# Mutations at the interface between a minibinder and an ArsR/SmtB family regulator

The target is a metalloregulator of the ArsR/SmtB transcription factor family from the Terrabacteria group, and the sequence used may cover only one domain. Its site is a mostly helical surface with hydrophobic side chains bordered by charged ones.

Target sequence: MAVEESAPDLLTVFKALADESRLKIIGLLATRERSVDELATSLKLKPPTVSHHLATLKENGLVTMRTSGTTHVYRFRPEALRELNRRLAPEKLAIPDDEQGDDWERKVLADFSEEGRLKAIPVNERKRLAVIKWFARKFEPGRRYPELEVNAIVAEFVNDFASVRRYLVDYRFMERRNSVYWRTDTAE

Starting binder, 91 residues: DDDDDDEEEIEEEAERVMKRVDKLLEKGADEDEILKFLVLAFIKYGTKDNPEAIRFWVKFMIKVLKKIKKRKKKRKKKKKKKKRRRRRRRR

Computed backbone of the complex, before any changes:
Amino acid sequence: MAVEESAPDLLTVFKALADESRLKIIGLLATRERSVDELATSLKLKPPTVSHHLATLKENGLVTMRTSGTTHVYRFRPEALRELNRRLAPEKLAIPDDEQGDDWERKVLADFSEEGRLKAIPVNERKRLAVIKWFARKFEPGRRYPELEVNAIVAEFVNDFASVRRYLVDYRFMERRNSVYWRTDTAE
Amino acid sequence: DDDDDDEEEIEEEAERVMKRVDKLLEKGADEDEILKFLVLAFIKYGTKDNPEAIRFWVKFMIKVLKKIKKRKKKRKKKKKKKKRRRRRRRR
Repeated sequence: MAVEESAPDLLTVFKALADESRLKIIGLLATRERSVDELATSLKLKPPTVSHHLATLKENGLVTMRTSGTTHVYRFRPEALRELNRRLAPEKLAIPDDEQGDDWERKVLADFSEEGRLKAIPVNERKRLAVIKWFARKFEPGRRYPELEVNAIVAEFVNDFASVRRYLVDYRFMERRNSVYWRTDTAE
Repeated sequence: DDDDDDEEEIEEEAERVMKRVDKLLEKGADEDEILKFLVLAFIKYGTKDNPEAIRFWVKFMIKVLKKIKKRKKKRKKKKKKKKRRRRRRRR
């Protein structure tokens, strides 16, 4: 039974790609589909060895298989690299990096705002992160803010400024020491 | 002409990657760190559906893997030789 149904983690993919034989298989499959026997001949490997490598690559989403008559034919999935690249930005946590990500954040702000003020802090953590990130951008990098100034800036846009102030620190968009706050780089 | 420009761009990218690999090896970085960097480069530069680019990066990764293995063998030989010289000096 597979623990992860959708996609393997980066470490597992790393290990699948850090093998000379599996890299050679990918290189051959990049040009055209091939059977186990074709790969075995080209690589001078035994068919069971090739099948094992293909199973590893298939488990990691790097190749796919189809049946052509009585023969199993494998192809490389170049789309797998795009999927992996998207996953390499964990700070975005399920937010698409394309137009959907920007549109989604704008919609979240619109849903929870009225005339430039936040009506409520979202209960959903993903939506709340988007709102708190928006607040973080109101602070200048490199400038230090006393707590009262942070309160005043946030209060312009929300009644519960104290909760937003705490979230800014909890999510690491800002840091504090002795009631003085400053912006980190994570809000970019 | 366009193919030549693409090939030159890929070679420049590979040269930059190799320079960083060499730096990591000089620092004594572990093999996992170097391999993670190689996989990240492959994922980044292989995102286009271009079989020639994928084949190029596969060959490049194999070259680096062999380089890592060769350096590992040299380090083992160096440590063995150094240990033997220390024993001879102590006699």

All structures here are computed, and every effect on binding is a prediction rather than a measurement.

At the start, binder helix 2 lies against target Phe14, Leu17, Ala18, Leu81, Leu84 and Leu88. Helix 3 covers the stretch from target Ala18 to Thr31 and reaches Phe76. All mutations are in the binder. Each mutant is made from, and compared with, the template, meaning the best design so far.

## T47V/D49N/R55L

T47V/D49N/R55L gives a large predicted loss. Binder Thr47 contacts target Leu81, Arg82 and Asn85, with a backbone hydrogen bond to Arg82. Valine keeps only the packing against Leu81 and Arg82. Binder residue 49 leaves target Pro78, residue 55 keeps target Gly27 but loses Thr31, and the binder shifts. Removing a hydroxyl and two charges may suit this partly polar region poorly, but the three effects cannot be separated.

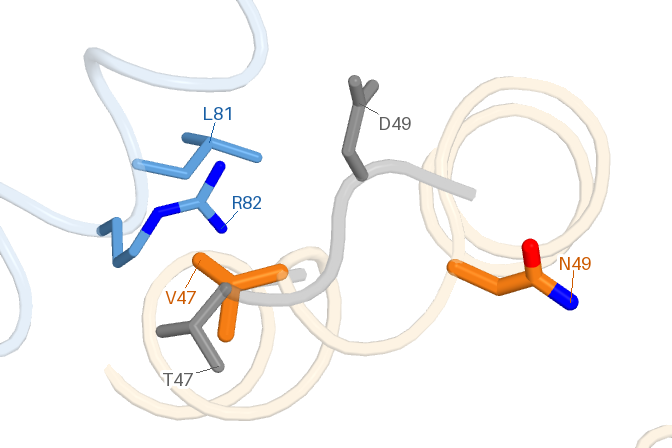
T47V and D49N near target Leu81 and Arg82, with old side chains in gray, new ones in orange and target residues in blue. Each close-up shows one of several predicted models, with close polar atoms joined by dashes; the text counts only contacts that most of the models share.

## V39L/L40G/M61A

This mutant is predicted to be harmless, and the template stays. Binder Leu39 adds target Ala18 to valine's contacts with Phe14 and Leu17, while binder Leu35 loses Ala18. Gly40 gives up target Leu88, and Ala61 only grazes target Leu23. A salt bridge appears between binder Glu13 and target Arg126. The new contacts may offset the two shortened side chains, or those side chains may contribute little.

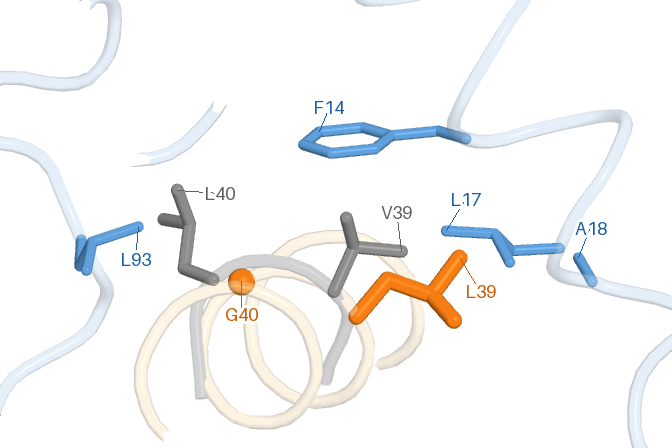
V39L and L40G with target Phe14, Leu17, Ala18 and Leu93.

## I54P

I54P is predicted to destabilize the complex severely. Binder Ile54 rests against target Ala30 and Phe76, whereas the mutant cannot be placed on the target with confidence. Proline offers less hydrophobic reach and lacks the amide hydrogen used in helical hydrogen bonding, so it probably both weakens the packing and disturbs helix 3.

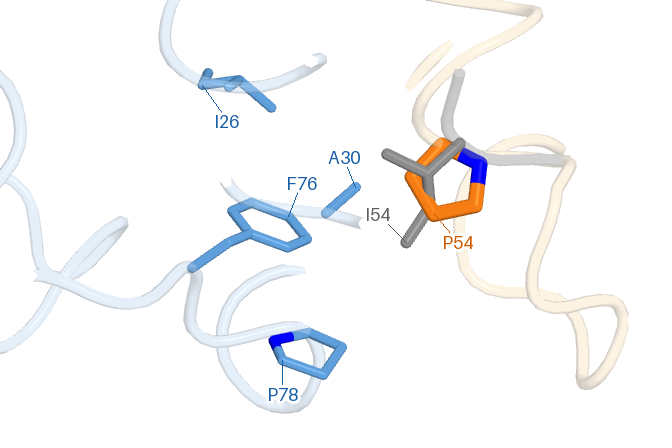
I54P, laid onto the template's pose, beside target Ile26, Ala30, Phe76 and Pro78.

## L65E

L65E comes out far behind in the prediction. Leucine lies against target Ala18 and Asp19, and glutamate keeps no stable contact. A carboxylate is a poor partner for alanine's methyl group and is probably repelled by target Asp19 and nearby Glu20.

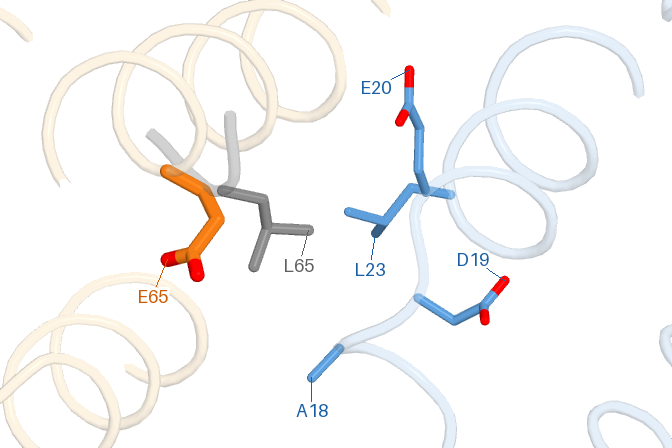
L65E with target Ala18, Asp19, Glu20 and Leu23.

## K27Y/A29Y/K66R

The result is a predicted gain, and this mutant becomes the template. Neither binder Lys27 nor Ala29 has a lasting contact beforehand. Tyr27 now lies against target Glu99, Trp104 and Arg126 and makes a backbone hydrogen bond with Trp104. Tyr29 brushes target Pro96, Asp103, Trp104 and Lys107. Binder Arg66 preserves lysine's salt bridge to target Glu20, although it sits near the like charge of target Lys24.

The pose shifts, bringing binder Leu24 onto target Ile95 and binder Glu26 into a salt bridge with Arg126, while binder Leu35 leaves Ala18. Aromatic rings suit tryptophan and the long stems of charged side chains, so the wider interface plausibly explains the gain. No single mutation can be credited.

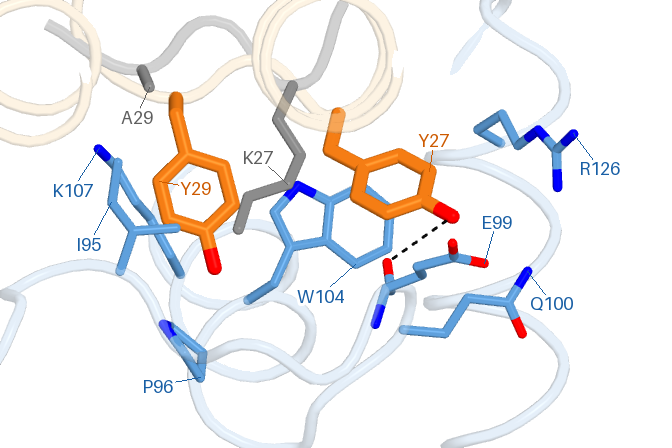
K27Y and A29Y among target Ile95, Pro96, Glu99, Trp104, Lys107 and Arg126.

## K23E/G28P/V58I

K23E/G28P/V58I is predicted to be harmful and is dropped. Reversing the charge of binder Lys23 removes its salt bridge to target Glu99. Pro28 loses glycine's light contacts with target Trp104, Lys107 and Lys127. Ile58 meets the same target residues as valine: Leu23, Ile26 and Gly27. The binder moves, and its Leu24 and Glu26 disengage. Proline may constrain the loop unfavorably, though the other mutations could also contribute.

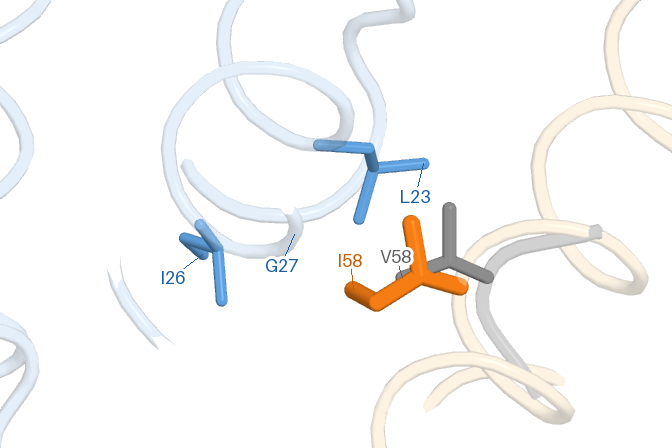
V58I against target Leu23, Ile26 and Gly27.

## D30I/L35I/K36L

The prediction shows no clear change, so the template is kept. Binder residue 30 stays off the interface. Ile35 trades target Phe14 for a glancing contact with Ala18, while Leu36 sits more firmly against Phe14 than lysine does, and binder Ile43 also reaches the ring. Phe14 thus stays covered, which may explain the tolerance. Salt bridges from binder Glu26 to target Arg126 and from binder Asp49 to target Arg82 disappear without evident net cost.

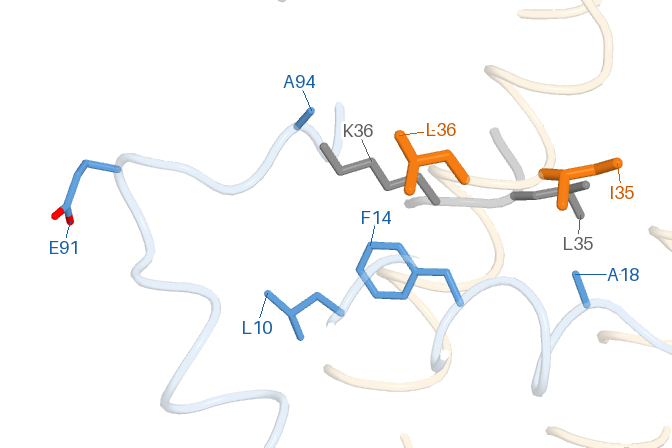
K36L and L35I near target Leu10, Phe14 and Ala18.

## E26R

E26R is predicted to be neutral and is not retained. Binder Glu26 lies against target Arg126 and pairs with its charge, whereas arginine finds no regular partner. Binder Leu24 also loses target Ile95, and binder Asp49 loses its bridge to Arg82. These contacts appear dispensable, perhaps because water competes well for exposed charges.

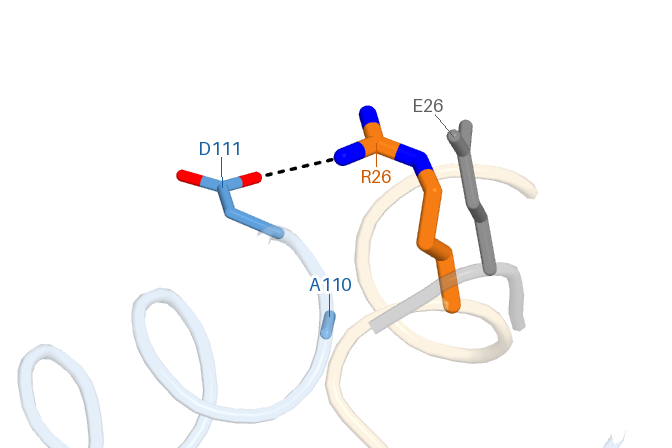
E26R with target Ala110 and Asp111.

## L65M

L65M comes out ahead in the prediction and is carried forward as the new template. Methionine contacts target Ala18 and Asp19, just as leucine does. Elsewhere, binder Arg20 gains a hydrogen bond to the backbone of target Pro96, and binder Val58 loses target Ile26. The local contacts do not explain the gain. A flexible, unbranched side chain may fit better while preserving the nonpolar character that glutamate removes.

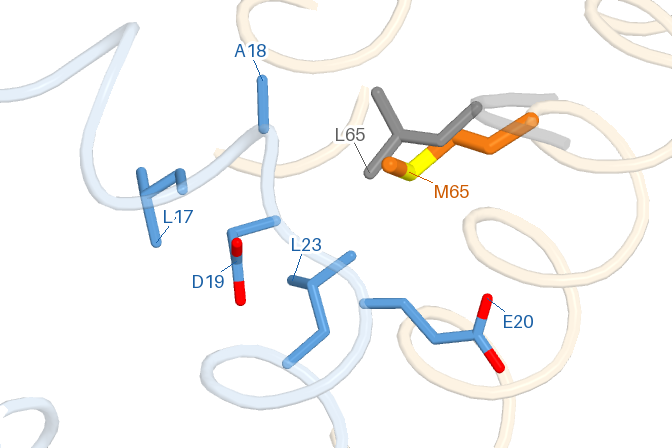
L65M with target Leu17, Ala18, Asp19, Glu20 and Leu23.

## E33W/V39I/K44R

A predicted loss follows, and the L65M template stays. Binder Glu33 forms a salt bridge with target Lys107, which tryptophan replaces with no lasting contact. Arg44 abandons lysine's bridge to target Asp97 and only skims Asn85 and Pro90. Ile39 retains target Phe14, Leu17 and Ala18, but binder Arg20 loses its hydrogen bond. The missing polar contacts are a plausible cause, although the fit of isoleucine may also matter.

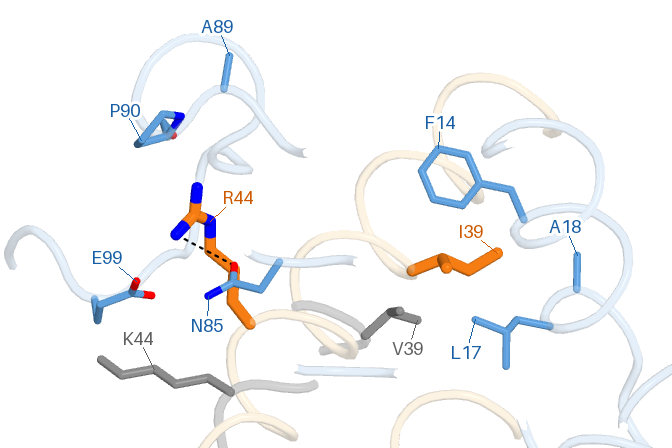
V39I and K44R with target Phe14, Leu17, Ala18, Asn85 and Pro90.

## K23R/Y29F/T47S

This mutant comes out level with the template in the prediction and is not adopted. Binder Lys23 has no stable partner in this template, and arginine reaches target Asp102 to form a salt bridge. Phe29 keeps tyrosine's contact with target Trp104 and exchanges Lys107 for Arg126, suggesting that the ring suffices without its hydroxyl. Ser47 holds target Leu81 and Arg82 but not Asn85. The hydrogen bond from binder Arg20 is again absent, this time without a net penalty.

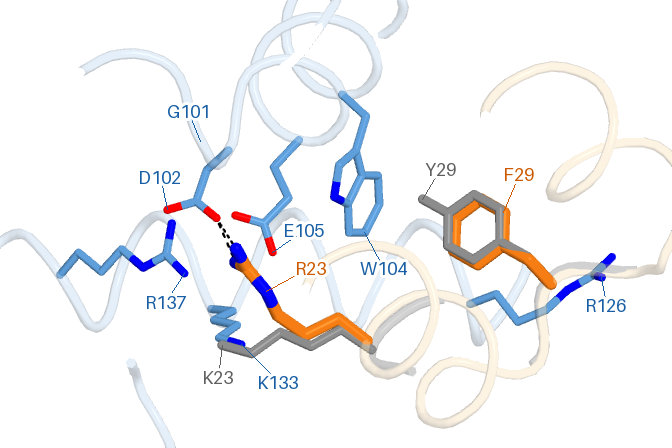
Y29F and K23R near target Asp102, Trp104 and Arg126.

## E26K/E33D/V58L

E26K/E33D/V58L is predicted to destabilize the complex markedly and is discarded. Binder Lys26 loses the bridge to target Arg126, and the shorter Asp33 no longer reaches target Lys107. Leu58 keeps target Leu23 but contacts Ile26 instead of Gly27. Since E26R is tolerated, charge reversal at 26 seems an unlikely sole cause. The lost bridge at 33 or the extra bulk at 58 is more suspect, though neither is isolated.

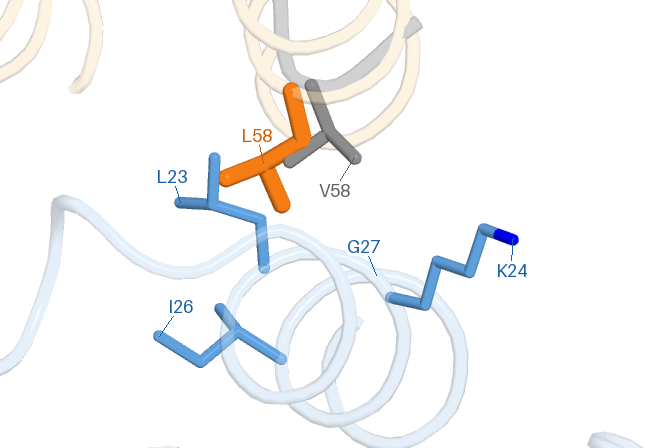
V58L beside target Leu23, Lys24, Ile26 and Gly27.

## T47S

On its own, T47S is predicted to be harmless, and the template is unchanged. Serine retains threonine's contacts with target Leu81, Arg82 and Asn85, and binder Glu26 adds a backbone hydrogen bond with target Arg126. Threonine's methyl group therefore seems unnecessary. The hydroxyl may matter more, but valine, which lacks it, appears only alongside other mutations.

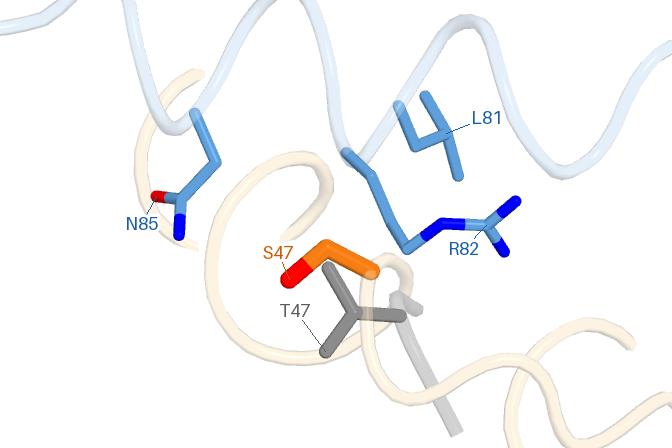
T47S with target Leu81, Arg82 and Asn85.

## Y27M/K36R/K44R

There is neither a predicted gain nor a loss, and the template stays. Binder Met27 gives up tyrosine's packing and backbone hydrogen bond with target Trp104 and lies against Glu99. Arg36 loses lysine's contact with target Phe14. Arg44 exchanges the bridge to target Asp97 for a hydrogen bond to Asn85 and contact with Leu93. Alternative partners may compensate, and neither binder Tyr27 nor the Lys44 bridge appears essential.

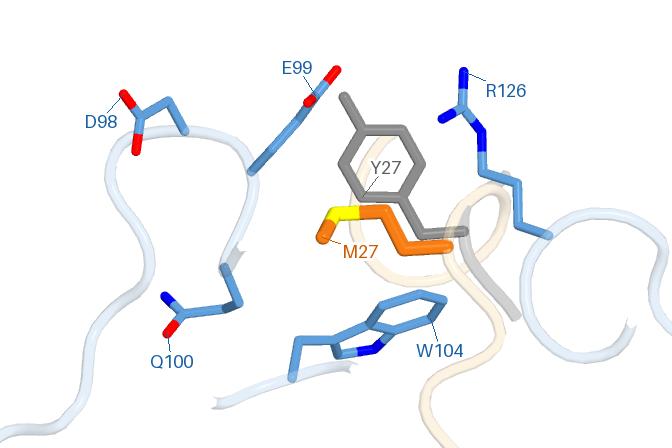
Y27M near target Asp98, Glu99, Gln100, Trp104 and Arg126.

## V39L/K44T/G46F

This combination is predicted to be very harmful and is dropped. Binder Leu39 keeps target Phe14 and Leu17 but loses Ala18. Thr44 loses the Asp97 bridge and only brushes target Asn85. Phe46, despite its size, has no more than glycine's marginal contact with target Leu81.

The binder shifts: its Tyr27 leaves target Trp104, Phe42 leaves Leu17, and Trp57 replaces Met61 against Leu23. Because other mutants tolerate V39L and loss of the bridge, crowding by Phe46 is a reasonable but unproven explanation.

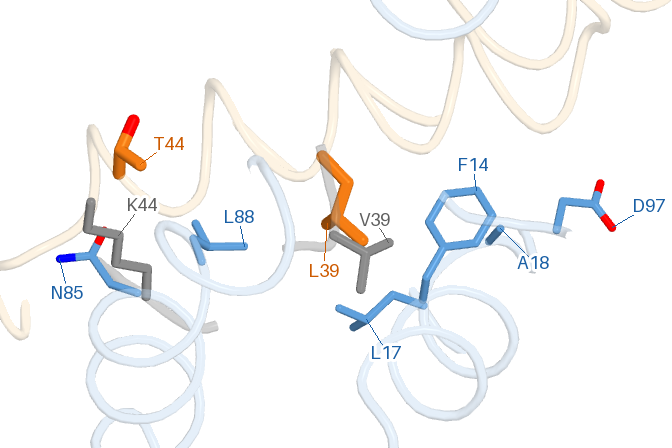
V39L and K44T with target Phe14, Leu17, Ala18, Asn85, Leu88 and Asp97.

## R20P/E26N/I43L

The predicted loss is large, and the template is retained. Binder Pro20 removes the hydrogen bond to target Pro96 and may distort helix 1, while Asn26 loses target Arg126. Both contacts are dispensable in other mutants. Binder Ile43 spans target Leu17, Leu84, Asn85 and Leu88, but leucine keeps only Leu88 and adds Phe14.

As the pose shifts, binder Tyr27, Phe42 and Thr47 lose target Trp104, Leu17 and Arg82, respectively. Binder Asp49 comes to rest against Arg82, and Trp57 against target Leu23. The proline, the altered hydrophobic fit or both may be responsible.

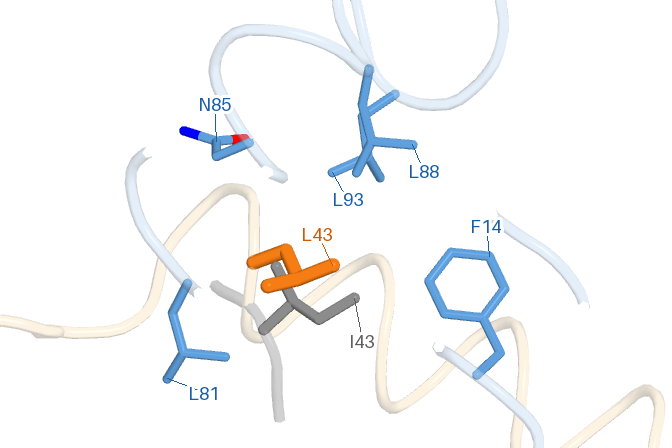
I43L among target Phe14, Leu81, Asn85, Leu88 and Leu93.

## Final design

The best design carries K27Y/A29Y/L65M/K66R. It comes out ahead of the starting binder in the prediction, with a confidently modelled interface.

Final sequence: DDDDDDEEEIEEEAERVMKRVDKLLEYGYDEDEILKFLVLAFIKYGTKDNPEAIRFWVKFMIKVMRKIKKRKKKRKKKKKKKKRRRRRRRR

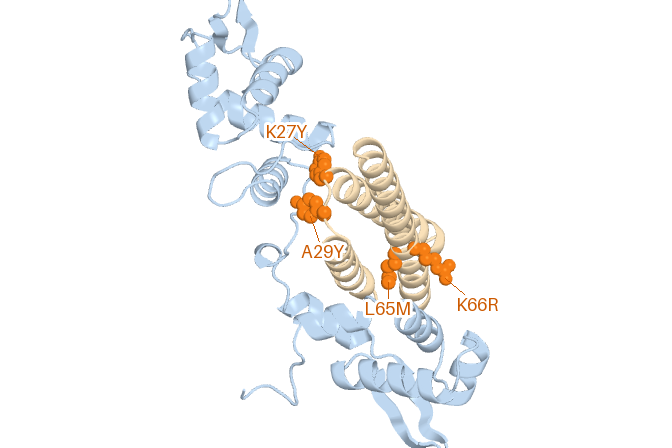
The final complex, with the target in pale blue, the binder in pale orange and side chains that differ from the start as orange spheres.

## What the target wants from a binder

The predictions favor a hydrophobic face on two binder helices. On helix 2, Val39, Phe42 and Ile43 cover the patch formed by target Phe14, Leu17, Leu81, Leu84 and Leu88, with a small hydroxyl-bearing residue at 47 beside it. On helix 3, Ile54 meets target Ala30 and Phe76, and Val58 and Ile62 meet Leu23. Position 65 has the most direct evidence: beside target Ala18 and Asp19, methionine is favored over leucine, and glutamate is strongly disfavored.

The predictions also favor extending the interface toward target Trp104. Tyrosines at binder 27 and 29 do this, and methionine at 27 or phenylalanine at 29 is tolerated in combination. A basic residue at 66 pairs with target Glu20 throughout. Binder Glu33, which pairs with target Lys107, may be worth keeping, whereas the salt bridges from 26 and 44 appear replaceable.

Proline at 54 and glutamate at 65 are the clearest things to avoid. Proline at 20 or 28, leucine at 43, phenylalanine at 46, larger residues at 58 and the T47V/D49N/R55L set also accompany predicted losses, but the effect of each individual mutation remains uncertain.